User: Here is an 87-residue minibinder and its target, a MIP18 family-like domain-containing protein from Chloroflexota.

Starting design: PSLLERYYRRLLRELDRVTARMDPESPNGKFVIEMHRNLRSRRRQRAARSGTIDRRKLRVKLRLLIRFVGDPRARRMFAEFDRVLAQ

Target: MTETNNRTPLSEEAVREALRQVVDPEIGMDVVALGLIRELILEPDRSHVKMLLTTPFCPYGPQLLEQVRLTVQDVTGVPTTIEFSPELWDPSMIEEGAAQDWGLFY

This is the structural model for those sequences.
């Protein structure tokens, strides 16, 4: 009856671009640059996110996950769920272009 | 030398020490060795001496080093320098 979603489904790339506004407060780099966003499921009526943390004992972990969930929900206009991935973070997950942008290489 | 330059020299010395002990084929070793090469470049050493170094980017590098380097002395030095850069 009442329309629940007027937005065209966004591409994964577009959602990842929106997520660049979410910064890991321990590192100071965005969650996409750090490779923390492991899976995005984008459906017309819901979204789901699987993400890592740079350390399993991050005191900001719950807040960071909630910030990611809300960002995806806001940009997609649909209910969004999030789960913590048990995968361990390592430096190879840092986005190649982000390494250049932050001057991590030459 | 300025406070920044003194800390930068300490950073390079600590990285010399820890990278000599790291496995260059491990993900942590590869990253820290590349970061060390980046930080010791002539361009970045000149920026540290002249006080024109990008403090925000340097702080991120220090925080990443803290994640990848296990050596307690090095980790304390990186954290101390990060605090200096916050001032």
């Amino acid at each position: 009856m009442t329309e629940t979603n007027n937005r065209t489904p966004l591409s994964e790339e577009a959602v990842r671009e929106a997520l660049r506004q979410v910064v890991d407060p321990e590192i100071g780099m965005d969650v996409v640059a750090l490779g923390l966003i492991r899976e995005l499921i984008l459906e017309p009526d819901r979204s789901h996110v699987k993400m890592l943390l740079t350390t399993p004992f991050c005191p900001y972990g719950p807040q960071l996950l909630e910030q990611v969930r809300l960002t995806v929900q806001d940009v997609t206009g649909v209910p969004t769920t999030i789960e913590f991935s048990p995968e361990l973070w390592d430096p190879s997950m840092i986005e190649e272009g982000a390494a250049q942008d932050w001057g991590l290489f030459y | 030398p300025s406070l920044l330059e003194r800390y930068y020299r300490r950073l390079l010395r600590e990285l010399d020490r820890v990278t000599a002990r790291m496995d260059p084929e491990s993900p942590n070793g590869k990253f820290v060795i590349e970061m060390h090469r980046n930080l010791r470049s002539r361009r970045r050493q000149r920026a540290a001496r002249s006080g024109t170094i990008d403090r925000r980017k340097l702080r991120v590098k220090l925080r990443l080093l803290i994640r990848f380097v296990g050596d307690p002395r090095a980790r304390r030095m990186f954290a101390e320098f990060d605090r200096v850069l916050a001032q």

How does the binder sit?

Expert: It presents two helices. From helix 2, F31 lies against target P91, I94 and L104, while E34, M35 and N38 cover target L104 and F105. N38 also hydrogen-bonds to the backbone of target G103.

Along helix 4, R56, K57 and V60 gather around target W102, and K57 and K61 hydrogen-bond to the target backbone at D101 and G103, respectively. R63, L64 and R67 meet target I27, R67 forms a salt bridge with target E26, and F68 rests on target W89 and P91. All structures and binding effects here are predicted, not measured.

User: With that as the template, what do the binder mutations N28Y and F68R do?

Expert: Predicted affinity is about unchanged, so the template stays. R68 keeps phenylalanine's contacts with target W89 and P91, adding a hydrogen bond to the W89 backbone and a salt bridge with target D90. Binder position 28 trades a glancing contact with P91 for one with D90.

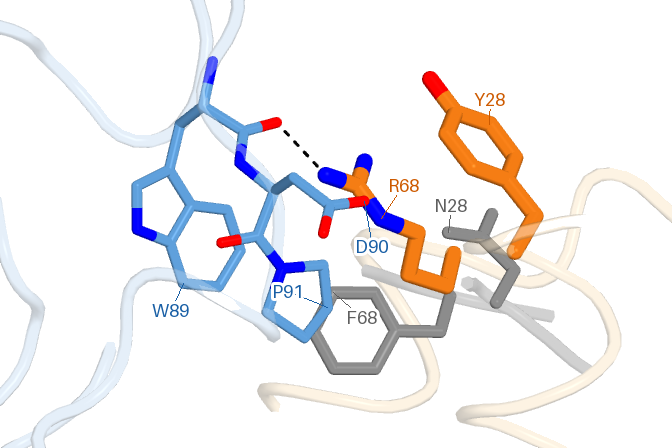
F68R and N28Y beside target W89, D90 and P91, with old side chains gray, new ones orange and target residues blue. Throughout, dashed lines are the polar contacts of just the one model drawn; the text goes by what most predictions agree on, which may be fewer bonds.

User: And F68R alone?

Expert: This design ranks far worse. With the ring that lay on target W89 and P91 replaced, the binder has no reliable placement. N28Y therefore appears to offset the arginine's cost in the previous design, though its faint contact doesn't explain how.

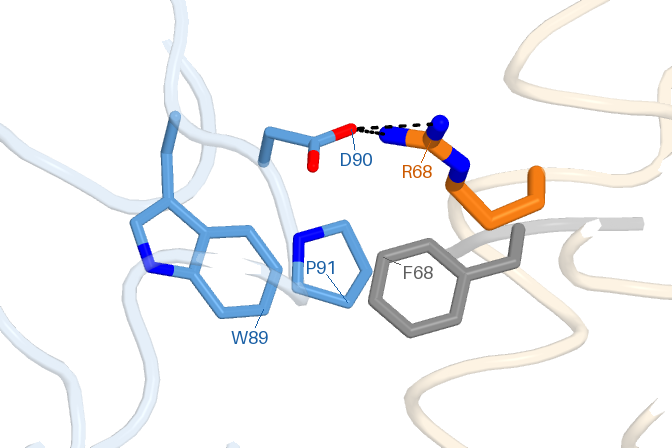
F68R beside target W89, D90 and P91.

User: What about V60R with F68K?

Expert: Predicted affinity falls steeply, and the binding geometry is uncertain. V60 normally fits against target G28, M29 and W102. Both mutations put a charge where a nonpolar side chain was packed, a plausible cost, but their shares can't be separated.

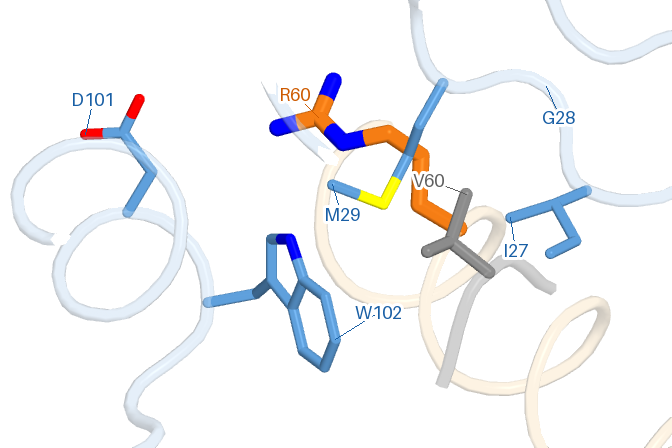
V60R near target I27, G28, M29, D101 and W102.

User: How do F31L and R44L fare?

Expert: They score about level with the template and are not kept. L31 holds target P91 and reaches F105, in place of the ring's contacts with I94 and L104. Binder L44, on helix 3, gives up only arginine's marginal contact with target G103.

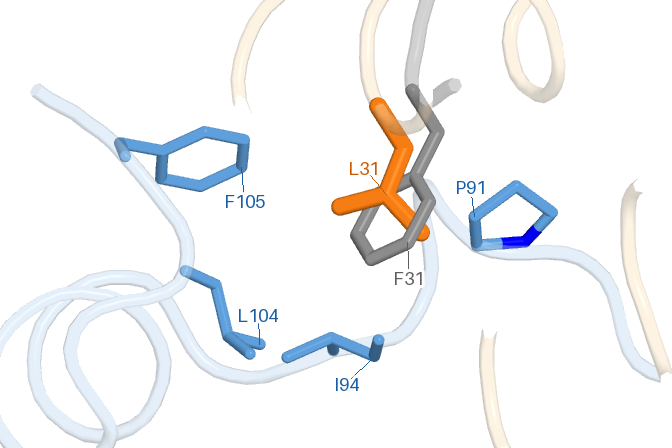
F31L among target P91, I94, L104 and F105.

User: What happens with S41F and R63M?

Expert: The design is a poorer predicted binder, with no dependable model of the complex. Binder S41 sits in a loop without a regular target partner, whereas R63 leans on target I27. That makes R63M the likelier cause, though it isn't isolated.

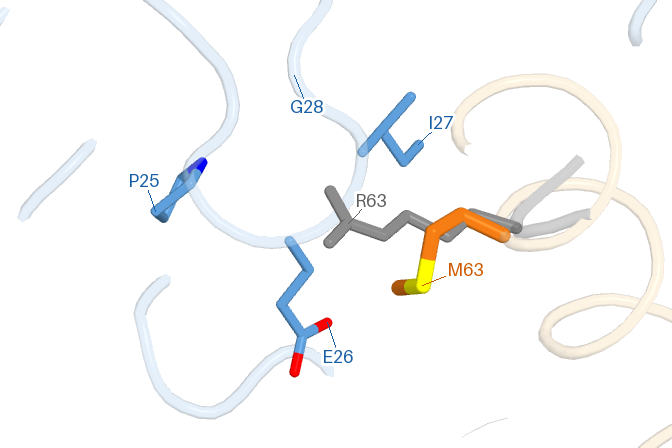
R63M beside target P25, E26, I27 and G28.

User: And K57M together with R63W?

Expert: The pair is computed to be strongly unfavorable. Methionine's side chain cannot donate the hydrogen bond that K57 gives the backbone of target D101, and tryptophan puts a rigid ring where R63 meets target I27. Either could matter, but the placement is too doubtful to show new contacts.

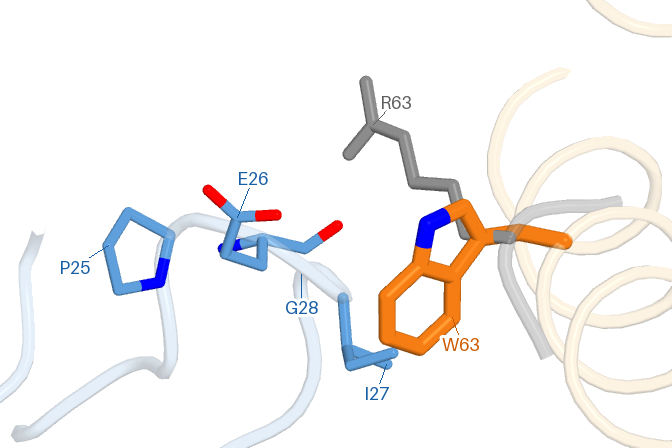
R63W laid onto the earlier design's pose, near target P25, E26, I27 and G28.

User: What does R44L do by itself?

Expert: It ranks about the same, and the template is unchanged. The arginine's light touch on target G103 seems dispensable. Since adding F31L to this mutation is also neutral, leucine appears to be an adequate substitute at binder position 31.

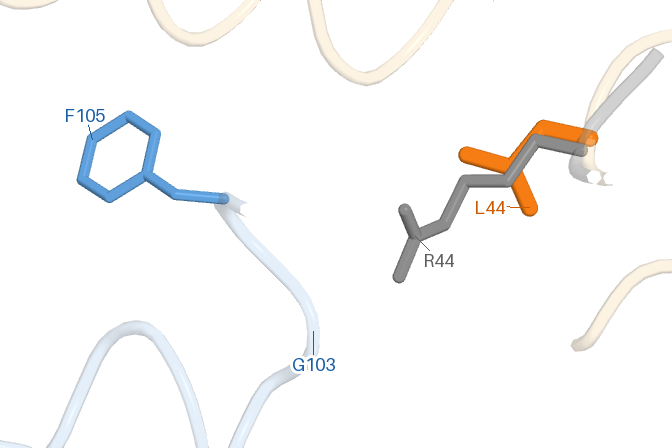
R44L near target G103 and F105.

User: How about F31V and R67Y?

Expert: The design scores far below the template and cannot be placed with confidence. Valine has less reach than phenylalanine toward target P91, I94 and L104, and tyrosine lacks the charge for R67's salt bridge with target E26. Both helices may lose support.

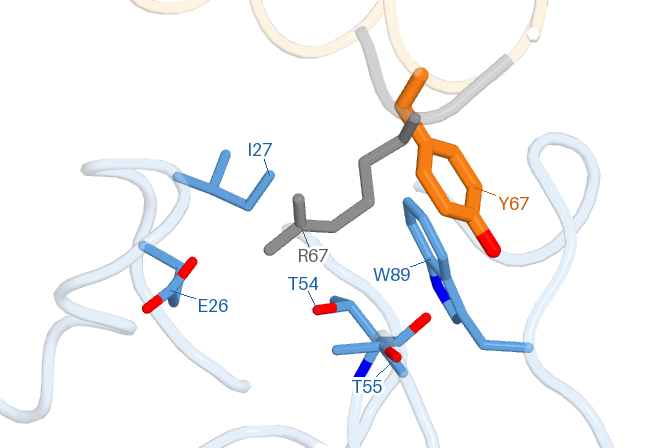
R67Y laid onto the earlier design's pose, near target E26, I27, T54, T55 and W89.

User: What comes of P27Q with R63I?

Expert: Predicted affinity falls sharply, leaving no trustworthy pose. In the template, binder P27 only grazes target D90 and P91, while R63 lies against target I27. Isoleucine may be too short to replace the arginine, or losing proline may alter the shape of helix 2.

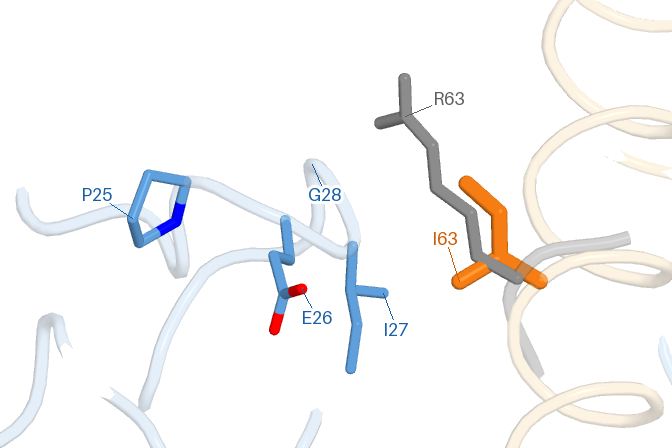
R63I beside target P25, E26, I27 and G28.

User: And if R63I is paired with V60M?

Expert: That is a much poorer predicted binder, again without a clear placement. Methionine might crowd the spot valine fills against target G28, M29 and W102. Suspicion also falls on R63I, shared with the previous design, although neither tests it alone.

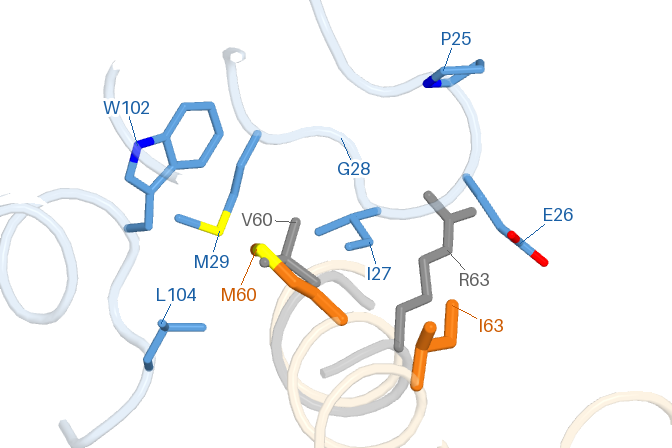
V60M and R63I near target P25, E26, I27, G28, M29, W102 and L104.

User: What about N28S and R44K?

Expert: This design ranks better and becomes the template. Where R44 only brushed target G103, K44 hydrogen-bonds to the backbone of target Y106. Binder N38 also settles against Y106, moving its backbone hydrogen bond there from G103, while S28 loses asparagine's faint contact with target P91. Engaging the end of the target chain may explain the gain, but neither mutation can take sole credit.

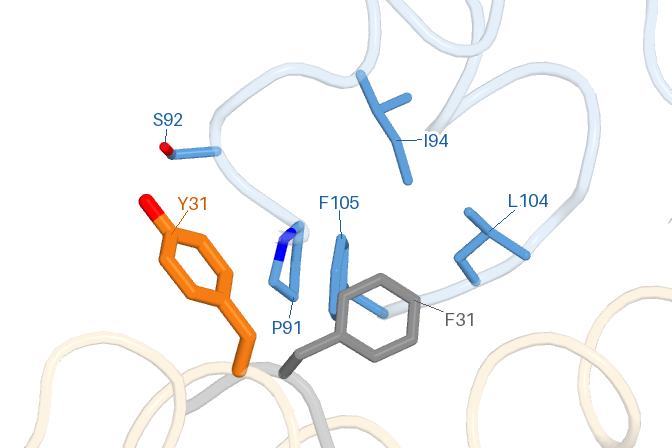
F31Y among target P91, S92, I94, L104 and F105.

User: That close-up belongs to a design that comes just before N28S and R44K. How do F31Y and F68W compare with the starting design?

Expert: They score below it and are not carried forward. The two phenylalanines flank target P91, with F31 also on I94 and L104, and F68 on W89. An added hydroxyl or a larger ring may fit poorly, but the modelled complex is too uncertain to tell.

User: So which mutations does the template carry?

Expert: It carries N28S and R44K, with the lysine reaching target Y106.

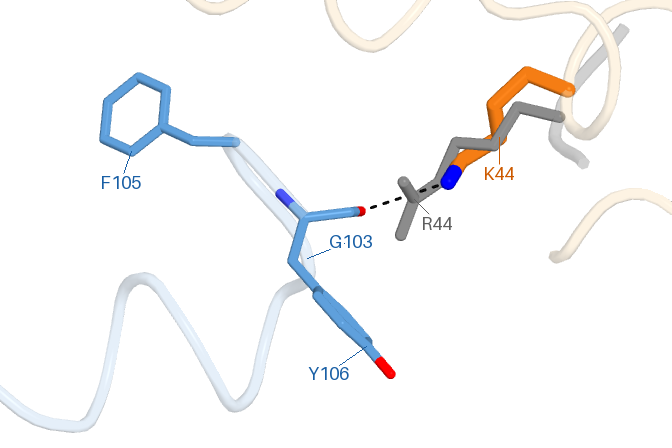
R44K near target G103, F105 and Y106.

User: What does K61S do on that template?

Expert: Predicted affinity rises, and the mutation is kept. Lysine hydrogen-bonded to the backbone of target G103 and lay against L104, which serine hardly reaches. Binder N38 now contacts L104 and hydrogen-bonds to the G103 and L104 backbones instead of Y106, while binder M35 leaves L104. The smaller side chain may let the target's tail settle against N38.

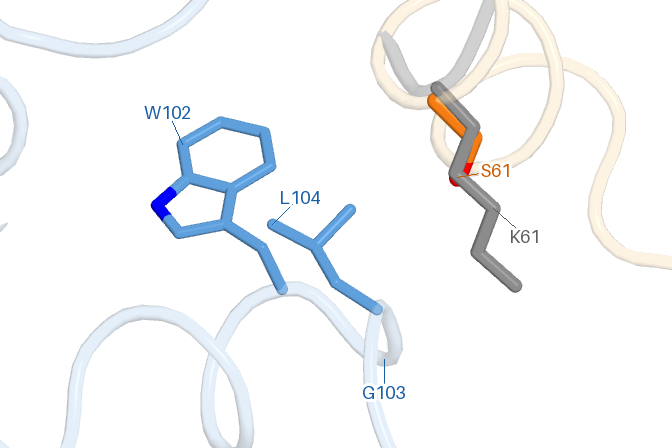
K61S beside target W102, G103 and L104.

User: How do A48V and F68L fare?

Expert: The pair is computed to be favorable and joins the template. L68 keeps target W89 and P91 but drops the contact F68 had by now made with I94. Binder P27 gains target D90 and R67 gains target T55, while R63 loses a hydrogen bond to the backbone of target I27. Leucine may allow a snugger seating, though binder position 48, without a lasting target contact before or after, could contribute indirectly.

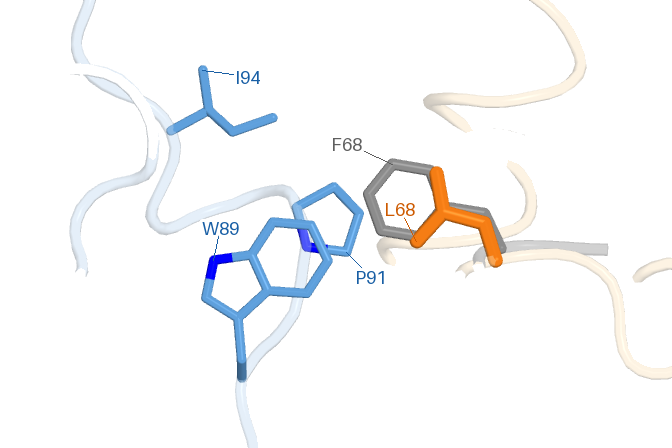
F68L beside target W89, P91 and I94.

User: What about F31R?

Expert: It scores far below the template. Arginine still meets target P91 and F105 but loses I94 and L104. Binder P27 also parts from target D90, and N38 no longer packs against L104. This nonpolar patch tolerates leucine in an earlier design, so charge is a likely problem.

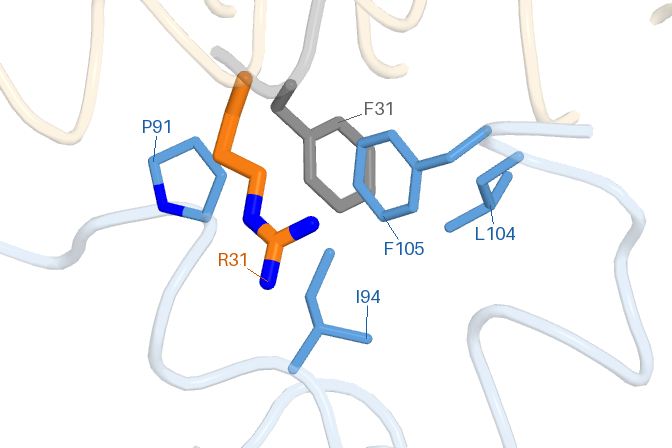
F31R among target P91, I94, L104 and F105.

User: And F31A with N38F?

Expert: Predicted affinity falls a long way. A31 retains target P91 and F105 but misses I94 and L104. F38 touches target G103 and Y106, yet its ring cannot make asparagine's hydrogen bonds to the G103 and L104 backbones. Lost packing and lost hydrogen bonds may both contribute.

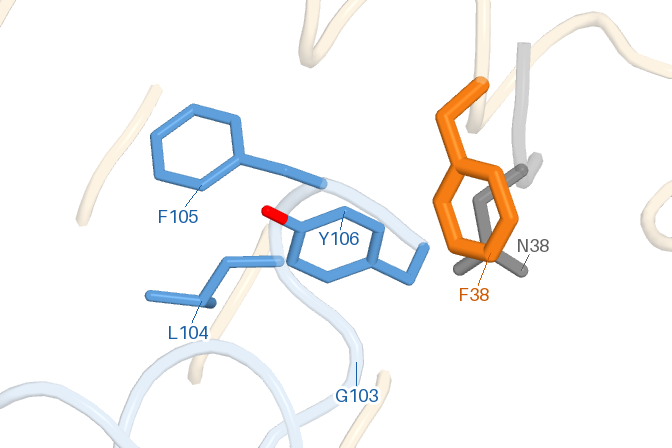
N38F beside target G103, L104, F105 and Y106.

User: What does R63W do alone?

Expert: It ranks far worse. Tryptophan keeps the contact with target I27 and adds both packing and a backbone hydrogen bond at target E26. On helix 2, however, P27 loses target D90, and F31 and N38 lose their packing with target L104. The bulky ring may shift the whole binder, gaining locally at the other helix's expense.

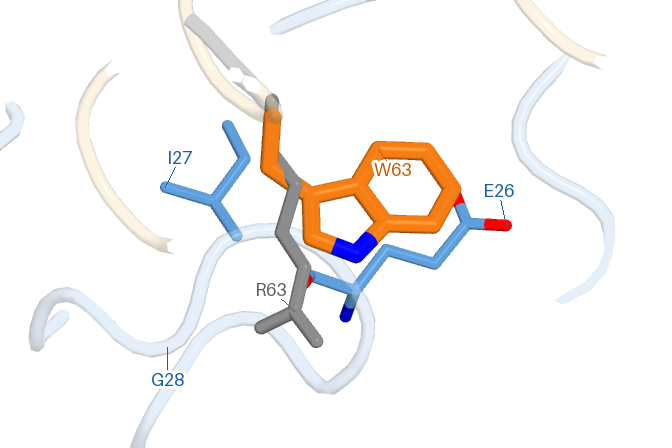
R63W beside target E26, I27 and G28.

User: How about K57I with R63I?

Expert: This is computed to be strongly unfavorable. I57 touches target G103 but gives up lysine's contact with W102 and hydrogen bond to the D101 backbone. I63 only skims target E26 and I27. Binder R59 gains a hydrogen bond to the E26 backbone, and V60 trades target G28 for L104, while binder P27 and F31 lose D90 and L104, respectively. The long, basic side chains probably seat the binder better, though their roles aren't separated here.

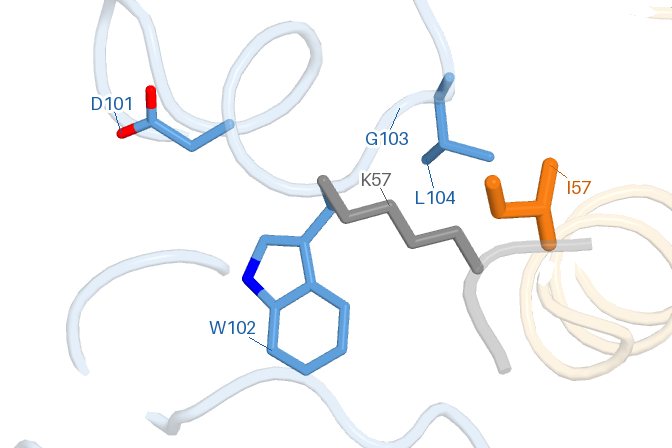
K57I near target D101, W102, G103 and L104.

User: And S61I?

Expert: It is a poorer predicted binder, so serine stays. Isoleucine makes fuller contact with target L104, but binder M35 loses target F105. Since serine also ranks better than lysine, the likely need here is room for the target's tail.

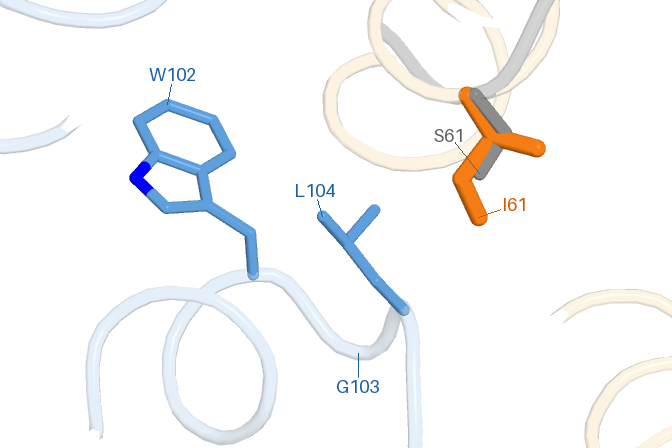
S61I beside target W102, G103 and L104.

User: Which design is best overall?

Expert: The one carrying N28S, R44K, A48V, K61S and F68L. It ranks far better than the start, and its interface is predicted with confidence.

Final design: PSLLERYYRRLLRELDRVTARMDPESPSGKFVIEMHRNLRSRRKQRAVRSGTIDRRKLRVSLRLLIRLVGDPRARRMFAEFDRVLAQ

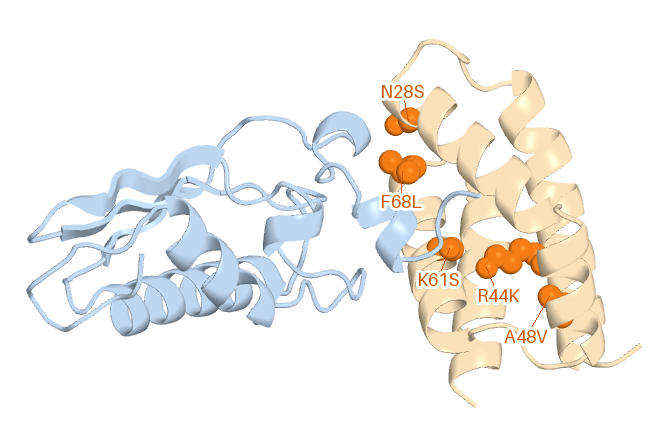
The whole final complex, with the target pale blue, the binder pale orange and side chains that differ from the start as orange spheres.

User: What does this target want from a binder?

Expert: The predictions favor nonpolar side chains around target W89, P91, I94, L104 and F105: phenylalanine at binder position 31, with leucine tolerated, and leucine or phenylalanine at 68. Along the target's tail, they favor binder N38 for backbone hydrogen bonds and a small serine at 61, with binder E34 and M35 against F105.

On helix 4, the best model keeps R56, K57 and V60 around target W102, R63 and L64 on target I27, and R67 paired with target E26 and hydrogen-bonded to target T54. Support for K57, V60, R67 and N38 comes from contacts and paired mutations, while E34, M35, R56 and L64 are untested.

The predictions argue against charge at binder position 31, uncompensated charge at 68, bulk at 61 and every tested replacement of R63. They also suggest judging both helices together, since a contact gained on one can come with losses on the other.